The target was the UPF0235 protein RC1301 from Rickettsia conorii: MDKFYNYNSSSHQALLSFKVKPNSKQNLISNFVIINNIPYLKLSIKAIPEQGKANEEIINYLAKEWKLSRSNIEIIKGHTHSLKTILIKNINEDYLNLIINSYIK

The starting antibody Fv had heavy (HC) and light (LC) chains, each numbered sequentially: VH: EVQLVQSGAEVKKPGASVKVSCKASGYTLTDYVLHWVRQAPGQGLEWIGYINPYSGKPTYRRKFQGRVTMTADTSTSTVYMELSSLRSEDTAVYYCARLDPPEPGPPENYWGQGTLVTVSS VL: DVQVTQSPSSLSASVGDRVTITCRSSQSVPSYYGLDALSWYLHKPGKAPQLLIYEASNRASGVPDRFSGSGSGTDFTLTISSLQPEDFATYYCQQDDFLRLTFGQGTKVEIK

Predicted structure:
């Protein structure tokens, strides 16, 4: 079964892959793109990619947009790359499903 | 070329602390988490935890919570693992490792050479 | 807490033998994009662990065809179809649970 995210029901955690475009006109999550069989959620970020500014804005934007605590969002791979892996803690699966399904078209 | 080079062997007495270093080269330290794994003589591999060098935030196996501290120094591209209140059963080879999170396709995994820590009276 | 148990703990075999090692997890191994996050490692004294199998059944680069992995969920198997002298080592299965790793206790393969 192909899923657009990975979820652990025992720990209430998710792993998600993002394709980030910094220095954009607006902060926006659009849709998924498949690269090497991995669904990446496309994310435009206004911040420039200097000194971690884009990474901090990603965390702030996801926290606000998905109503999550910032402390529960961790970039675990790809801080200097456009392809990032993000761990999200303390999230309900049904809630995450609703969010993610809104980006599938 | 990605390399993880660890500090040399240590001999410690029970109750002391040890701090093992792992210097990364060939990639940007902050792009990946680093795991620590040990193997005591006659025992299997045992995961200790990982550190996210970008945030400095560690995650520890519950068994080691309270005795282990992991830190990162991005200016020297080095992570550290400190284990306190040493006991004889902490005698082991300690490895740092960059292990890809699970994703389709071959992972890129890199291991340090290992650091022998001997705890004896 | 997840328990990962290998069977047997040790075995003796001759060159050319078929060797089977099982790995059982107390909970379903996490699945990432439909792929079980279960790996097999070979470990020899004085060397770092070497990845043999990832995603339960995929051979890592440079790993000979005699190594194969199978299984899903809680039960996994590593098979060495024709044991060679260099296969004398300890084998570990390892699950990855959202960056929390659990190793099996290991299976020592000794040449008879």
């Amino acid at each position: 079964m192909d899923k657009f995210y990975n979820y652990n029901s025992s720990s209430h955690q998710a792993l998600l892959s993002f394709k980030v475009k910094p220095n954009s006109k607006q902060n926006l999550i659009s849709n998924f793109v498949i690269i090497n069989n991995i669904p990446y959620l496309k994310l435009s970020i206004k911040a420039i990619p200097e000194q971690g500014k884009a990474n901090e804005e990603i965390i702030n934007y996801l926290a606000k947009e998905w109503k999550l605590s910032r402390s529960n969002i961790e970039i675990i791979k790809g801080h200097t790359h456009s392809l990032k892996t993000i761990l999200i803690k303390n999230i309900n699966e049904d809630y995450l499903n609703l969010i993610i399904n809104s980006y599938i078209k | 070329e990605v390399q993880l080079v660890q500090s040399g062997a240590e001999v410690k007495k029970p109750g002391a602390s040890v701090k093992v270093s792992c210097k990364a080269s060939g990639y940007t330290l902050t792009d990946y988490v680093l795991h620590w794994v040990r193997q005591a003589p006659g025992q299997g591999l045992e995961w200790i935890g990982y550190i996210n060098p970008y945030s400095g935030k560690p995650t520890y196996r519950r068994k080691f919570q309270g005795r282990v501290t992991m830190t990162a120094d991005t200016s020297t591209s080095t992570v550290y693992m400190e284990l306190s209140s040493l006991r004889s059963e902490d005698t082991a080879v300690y490895y740092c490792a960059r292990l890809d999170p699970p994703e389709p396709g071959p992972p890129e995994n890199y291991w340090g050479q290992g650091t022998l820590v001997t705890v004896s009276s | 807490d997840v328990q990962v148990t290998q069977s047997p703990s040790s075995l003796s075999a001759s060159v050319g033998d078929r060797v089977t090692i099982t790995c059982r997890s107390s909970q379903s191994v996490p699945s990432y994009y439909g792929l079980d996050a279960l790996s097999w490692y070979l470990h020899k004294p004085g060397k770092a662990p070497q990845l043999l199998i990832y995603e339960a059944s995929n051979r890592a680069s440079g790993v000979p065809d005699r190594f194969s992995g199978s299984g899903s969920g809680t039960d996994f198997t590593l098979t060495i179809s024709s044991l060679q002298p260099e296969d004398f080592a300890t084998y570990y299965c390892q699950q990855d649970d959202f960056l929390r790793l659990t190793f099996g206790q290991g299976t020592k393969v000794e040449i008879k």

All structures and binding effects here were computed rather than measured, and may be mistaken.

The first variant combined HC Val33Phe/LC Phe98Tyr. The valine had rested against target Ile76, and the phenylalanine against target Asn6 to Asn8, Gln13 to Leu15, and Leu87. Modelled binding dropped sharply, so the starting sequence remained the working design. HC Phe33 additionally reached target Glu74, and LC Tyr98 added hydrogen bonds to the target backbone, but HC Asn52 lost its bond to target Ile75. Extra bulk at either site may have unsettled the fit.

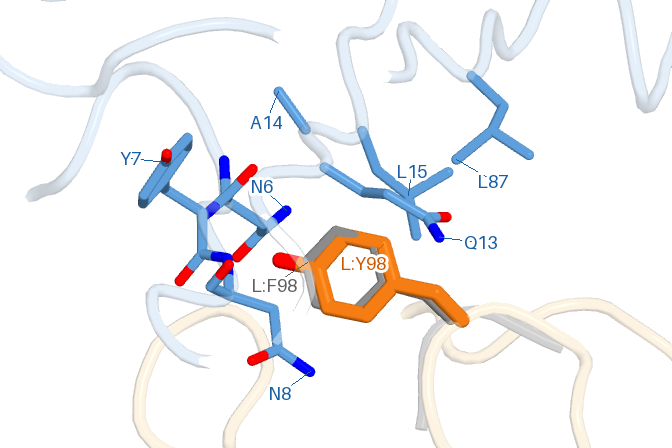
LC Phe98Tyr, old side chain gray and new orange, with target Asn6 to Asn8, Gln13 to Leu15, and Leu87 in blue. Throughout, dashed lines are the polar contacts of just the one model drawn; some don't hold up in repeat predictions, and the text doesn't count them.

HC Lys57Leu replaced a positive charge lying near target Lys89. The swap had no appreciable effect on predicted binding. Leucine found no lasting partner, and the repulsion it removed had probably been mild.

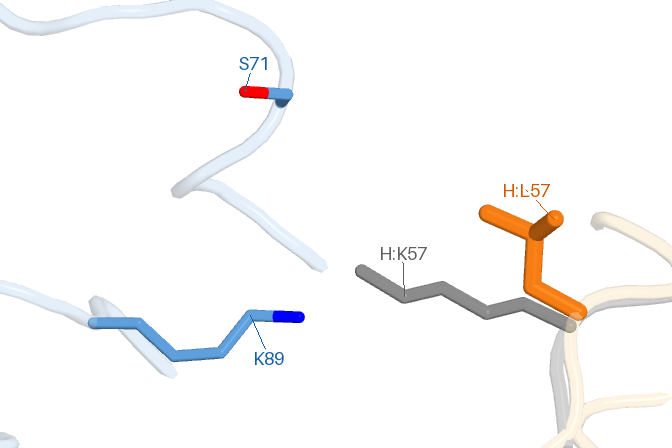
HC Lys57Leu with target Ser71 and Lys89.

HC Tyr54Lys changed a residue that leaned on target His79 and hydrogen-bonded to target Glu56. It weakened predicted binding. Lysine still touched the histidine but formed no salt bridge with the glutamate, so it may have brought an uncompensated charge into the interface.

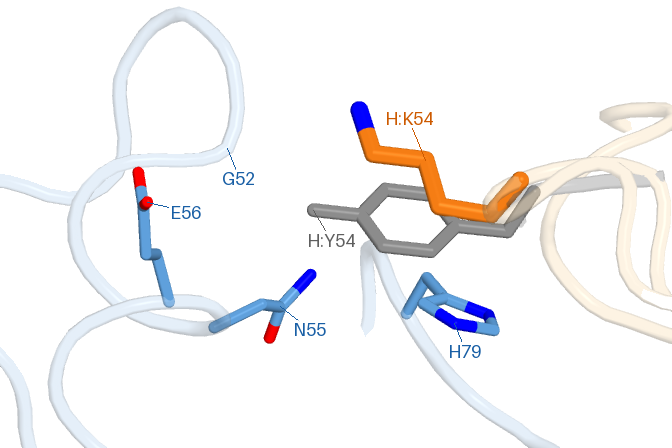
HC Tyr54Lys with target Gly52, Asn55, Glu56 and His79.

HC Pro104Ile altered a contact with target Ile38. For this variant, computed affinity held steady. Isoleucine kept that contact and reached target Asn37, but the added surface apparently counted for little.

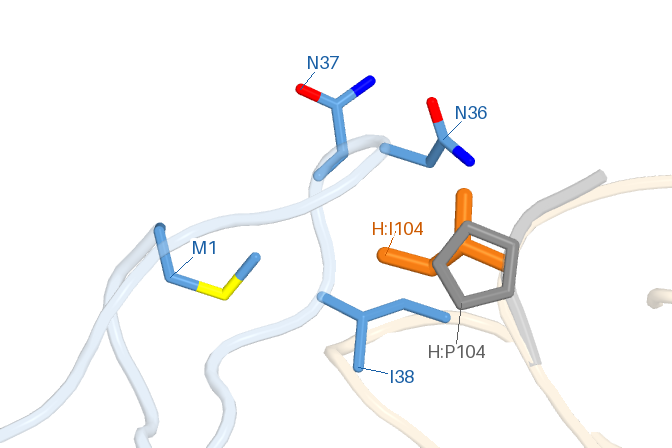
HC Pro104Ile with target Asn36, Asn37 and Ile38.

Next came LC Asp97Asn, at a residue hydrogen-bonded to target Asn8. Binding rose slightly in the model, and the swap entered the working design. Asparagine kept the bond, so the contacts did not explain the gain. A neutral amide may have been easier to strip of water than a carboxylate.

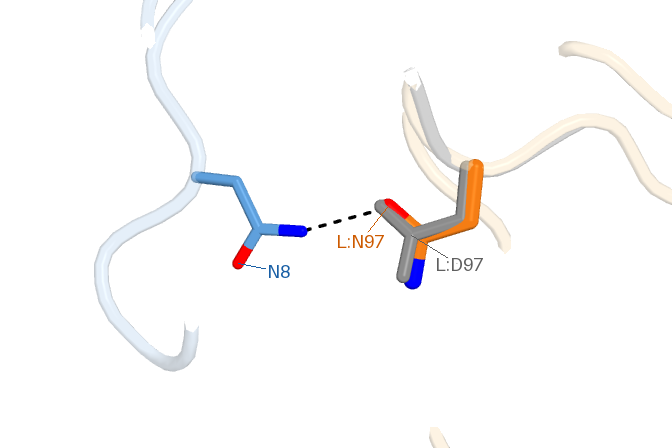
LC Asp97Asn with target Asn8.

HC Tyr32Ala/LC Tyr33Asn removed two rings. The HC tyrosine had lain against target Lys77, while the LC tyrosine had covered target Asn6, Ile38 and Pro39, hydrogen-bonding to the first. Together the swaps severely impaired predicted binding. Alanine only grazed target Ile76, and asparagine bonded instead to the backbone of target Lys3. Lost packing was the likely cause, though each site's share was unknown.

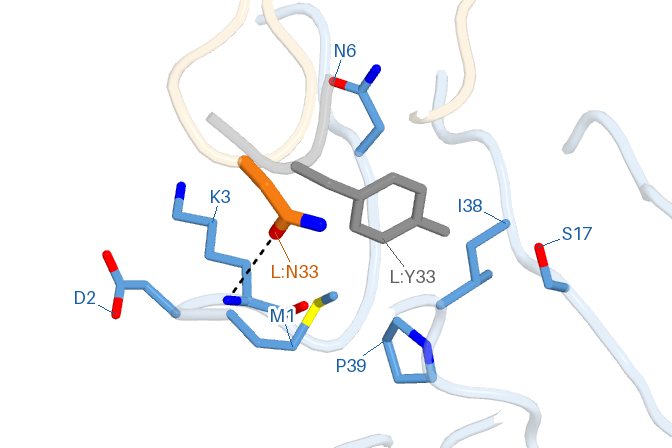
LC Tyr33Asn with target residues including Lys3, Asn6, Ile38 and Pro39.

In HC Thr28Gln/Pro104Val, the threonine had only brushed target Thr80, and the proline had met target Ile38. The pair left modelled binding about the same. Both newcomers reproduced those contacts, suggesting again that different nonpolar side chains could serve at HC 104.

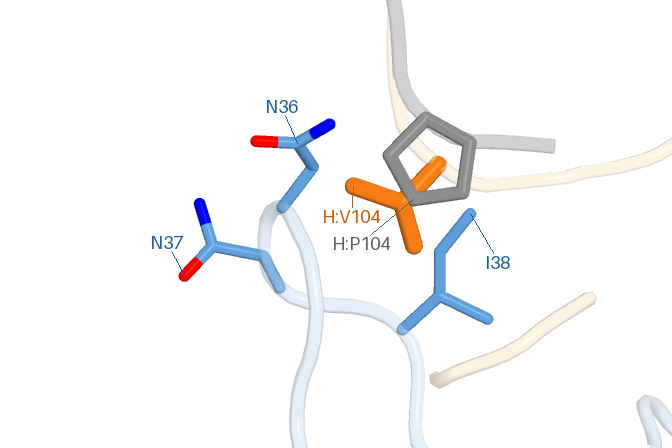
HC Pro104Val with target Asn36, Asn37 and Ile38.

LC Pro30Gln changed a residue with no persistent target contact. Predicted affinity scarcely moved, and the swap was set aside. Glutamine hydrogen-bonded to target Asn6, Asn8 and the Tyr7 backbone, but the LC Tyr33 backbone lost its bond to target Asn6, and HC Tyr50 its bond to target Glu74. Gains and losses may have cancelled.

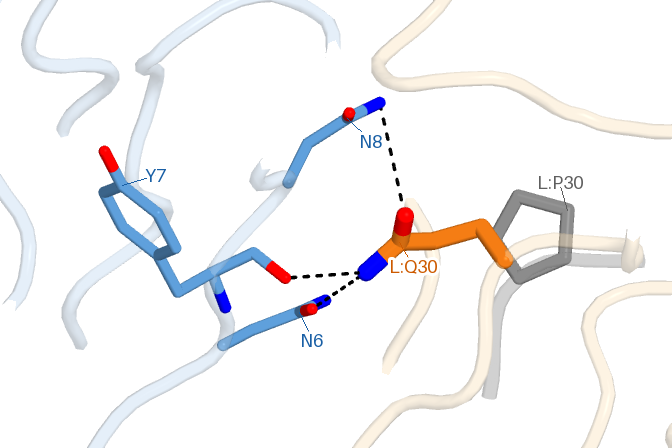
LC Pro30Gln with target Asn6, Tyr7 and Asn8.

HC Thr30Gln was tried where the binder's backbone hydrogen-bonded to target His79. Binding held steady in the model. The bond survived, as one might expect of an interaction made by the main chain.

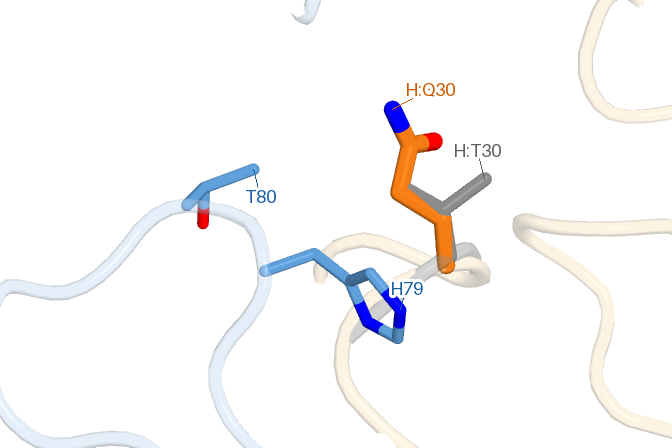
HC Thr30Gln with target His79 and Thr80.

HC Tyr54Asn replaced a ring that now sat against target Asn55 and His79. Its introduction made little difference to predicted binding. Asparagine touched the histidine and hydrogen-bonded to it. Since the ring proved dispensable, the earlier lysine had more likely suffered from its charge or flexibility.

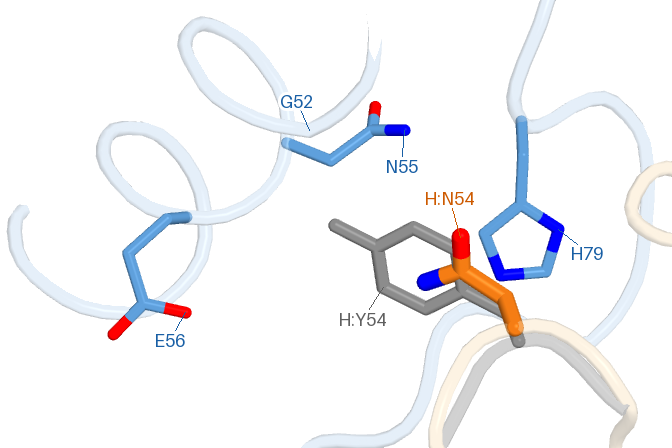
HC Tyr54Asn with target Gly52, Asn55, Glu56 and His79.

LC Asn97His/Phe98Asn changed both the hydrogen-bond partner of target Asn8 and the ring spread across the target patch around Ala14. The pair had essentially no effect on computed binding. Histidine preserved the bond, while LC Asn98 touched target Leu15 and bonded to the backbone of target Gln13. New polar contacts, including one between HC Glu103 and target Thr85, may have offset the lost packing.

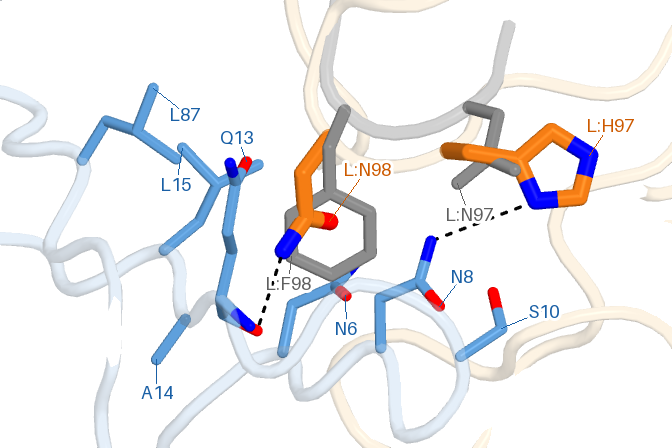
LC Asn97His/Phe98Asn with target residues including Asn8, Gln13 and Leu15.

LC Pro30Gln/Ala37Gly involved two residues that had made no stable contact with the target. Predicted affinity improved, and both swaps joined LC Asp97Asn in the working design. Glutamine bonded to the backbone of target Tyr7, and LC Tyr33 gained contact with target Tyr5, while glycine still had no regular partner. Because the glutamine alone had been neutral, glycine appeared to make the difference, perhaps by letting their shared loop settle. Whether it needed the glutamine was untested.

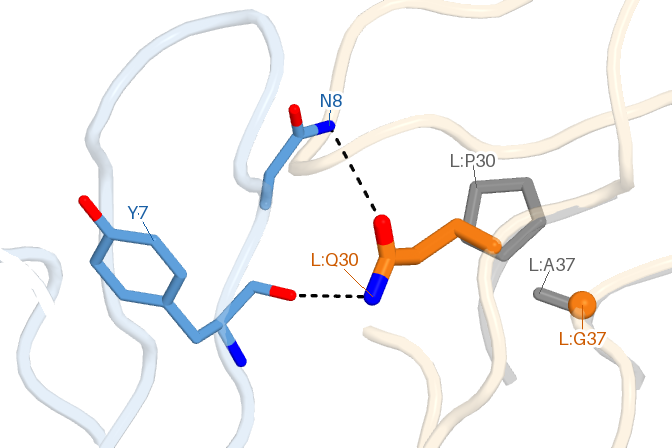
LC Pro30Gln/Ala37Gly with target Tyr7 and Asn8.

LC Tyr32Phe/Tyr33Leu followed. Both tyrosines had touched target Asn6, with LC Tyr33 also hydrogen-bonding to it and contacting target Lys3, Tyr5, Ile38 and Pro39. Modelled binding dropped. Phenylalanine shifted to target Lys3, Tyr5, Tyr7, Glu93 and Asn97. Leucine lay along target Lys3 to Asn6, without the hydrogen bonds or the reach to target Ile38 and Pro39. The loop seemed to have adopted a less favorable position, though neither swap was isolated.

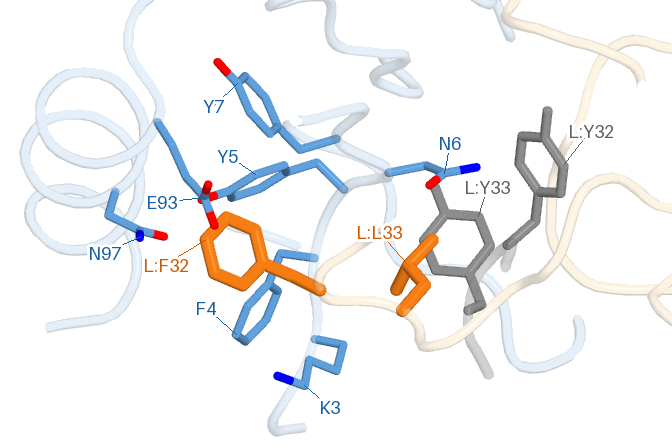
LC Tyr32Phe/Tyr33Leu with target Lys3 to Tyr7, Glu93 and Asn97.

HC Lys57Tyr replaced a side chain that now only skimmed target Ser71 and Glu74. In this binder, it left predicted binding much as before. Tyrosine made just a glancing contact with the glutamate, consistent with a tolerant position at the rim.

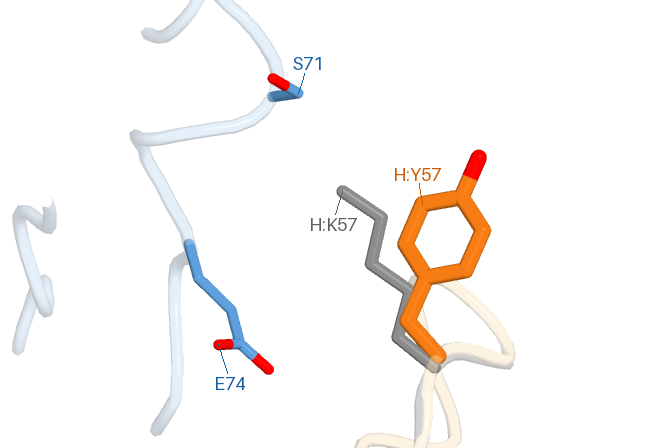
HC Lys57Tyr with target Ser71 and Glu74.

LC Asn97Thr exchanged the amide that hydrogen-bonded to target Asn8. The swap weakened computed binding. Threonine touched that residue without bonding, and LC Gln30 lost its bond to the target Tyr7 backbone. Aspartate, asparagine and histidine had all bonded to target Asn8, so the shorter, branched threonine probably could not place its polar group suitably.

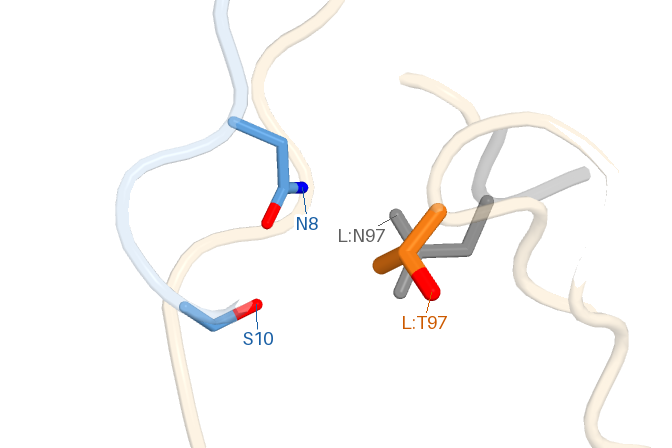
LC Asn97Thr with target Asn8 and Ser10.

HC Tyr32Val/LC Phe98Thr replaced the rings lying on target Lys77 and on the target patch around Ala14, respectively. Predicted affinity declined steeply. Valine still met the lysine, and threonine kept most of the patch, bonding to target Asn8 but losing target Leu87. Meanwhile HC Asp31 lost packing against target Gly78 and Thr80, and a bond to the latter's backbone. That loosening may have mattered, but neither swap could be blamed alone.

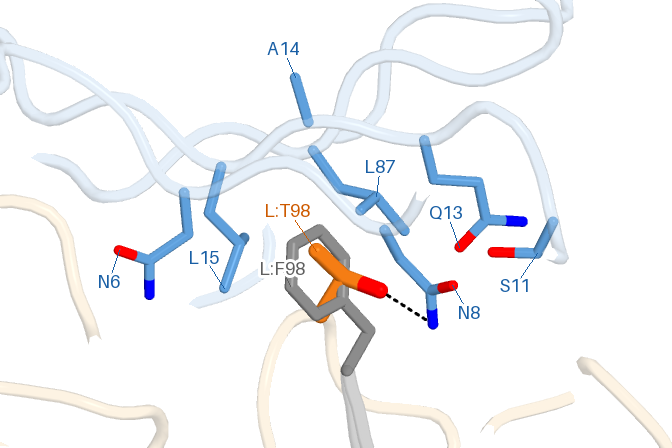
LC Phe98Thr with target residues including Asn8, Ala14, Leu15 and Leu87.

HC Tyr32His also changed the ring against target Lys77. Binding rose in the model, and the swap was carried into the working design. Histidine kept the contact, HC Asp100 took over from HC Pro101 in packing against that lysine, HC Asp31 settled against target His81, and LC Tyr33 bonded to target Ser17. A smaller ring may have preserved a flat surface for the lysine while letting its neighbors fit more closely.

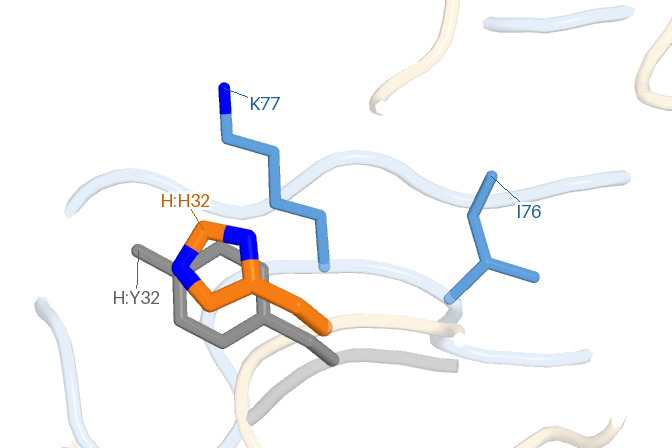
HC Tyr32His with target Ile76 and Lys77.

LC Tyr33Glu replaced a residue that covered target Asn6, Ile38 and Pro39 and hydrogen-bonded to target Asn6 and Ser17. It greatly impaired predicted binding. Glutamate held no lasting contact, and HC Glu103 came away from target Ile38. A carboxylate was probably a poor match for this partly nonpolar surface, and this single swap showed the tyrosine's value in the model directly.

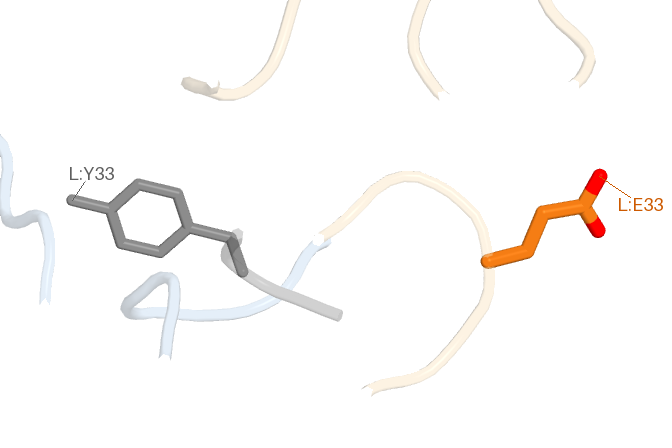
LC Tyr33Glu, with the previous binder laid onto the new pose and no target residue near enough to draw.

The best design carried HC Tyr32His and LC Pro30Gln/Ala37Gly/Asp97Asn, and was predicted to bind far better than the start, through a confidently modelled interface: VH: EVQLVQSGAEVKKPGASVKVSCKASGYTLTDHVLHWVRQAPGQGLEWIGYINPYSGKPTYRRKFQGRVTMTADTSTSTVYMELSSLRSEDTAVYYCARLDPPEPGPPENYWGQGTLVTVSS VL: DVQVTQSPSSLSASVGDRVTITCRSSQSVQSYYGLDGLSWYLHKPGKAPQLLIYEASNRASGVPDRFSGSGSGTDFTLTISSLQPEDFATYYCQQDNFLRLTFGQGTKVEIK

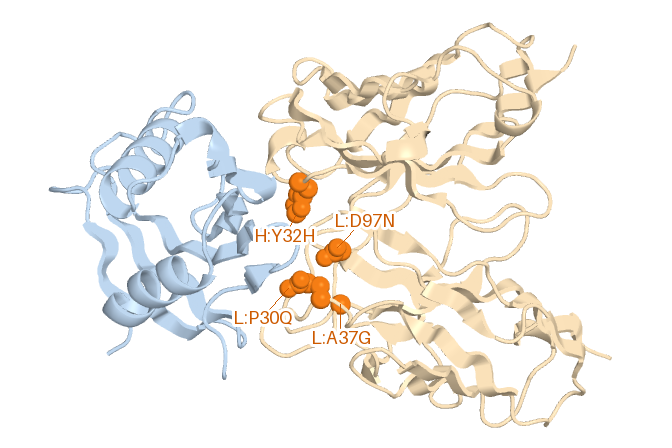
The whole final complex, target pale blue and binder pale orange, with side chains that differ from the start as orange spheres.

The predictions favored a binder that held two regions of this target. Along target Glu74 to His81, HC Asp31 and Asn52 supplied hydrogen bonds, HC Val33, HC Pro101 and LC Leu99 covered target Ile76, and the acidic HC Asp100 and Glu103 formed salt bridges with target Lys77. None of these was varied alone, so their importance was inferred from contacts. Beside that lysine, HC 32 did best as a compact histidine ring. Around target Asn6 to Asn8, the models preferred tyrosine at LC 33, bridging to target Ile38 and Pro39, a neutral hydrogen-bonding side chain at LC 97, and LC Gln30 paired with LC Gly37. LC Phe98 packed broadly, although asparagine was tolerated there alongside LC His97.

The predictions argued against giving up LC Tyr33, especially for glutamate, and against lysine at HC 54 or threonine at LC 97. Small aliphatic residues at HC 32 and added bulk at HC 33 and LC 98 were suspect, but only on the evidence of paired swaps. HC 28, 30, 57 and 104 accepted the changes tried with no clear predicted gain.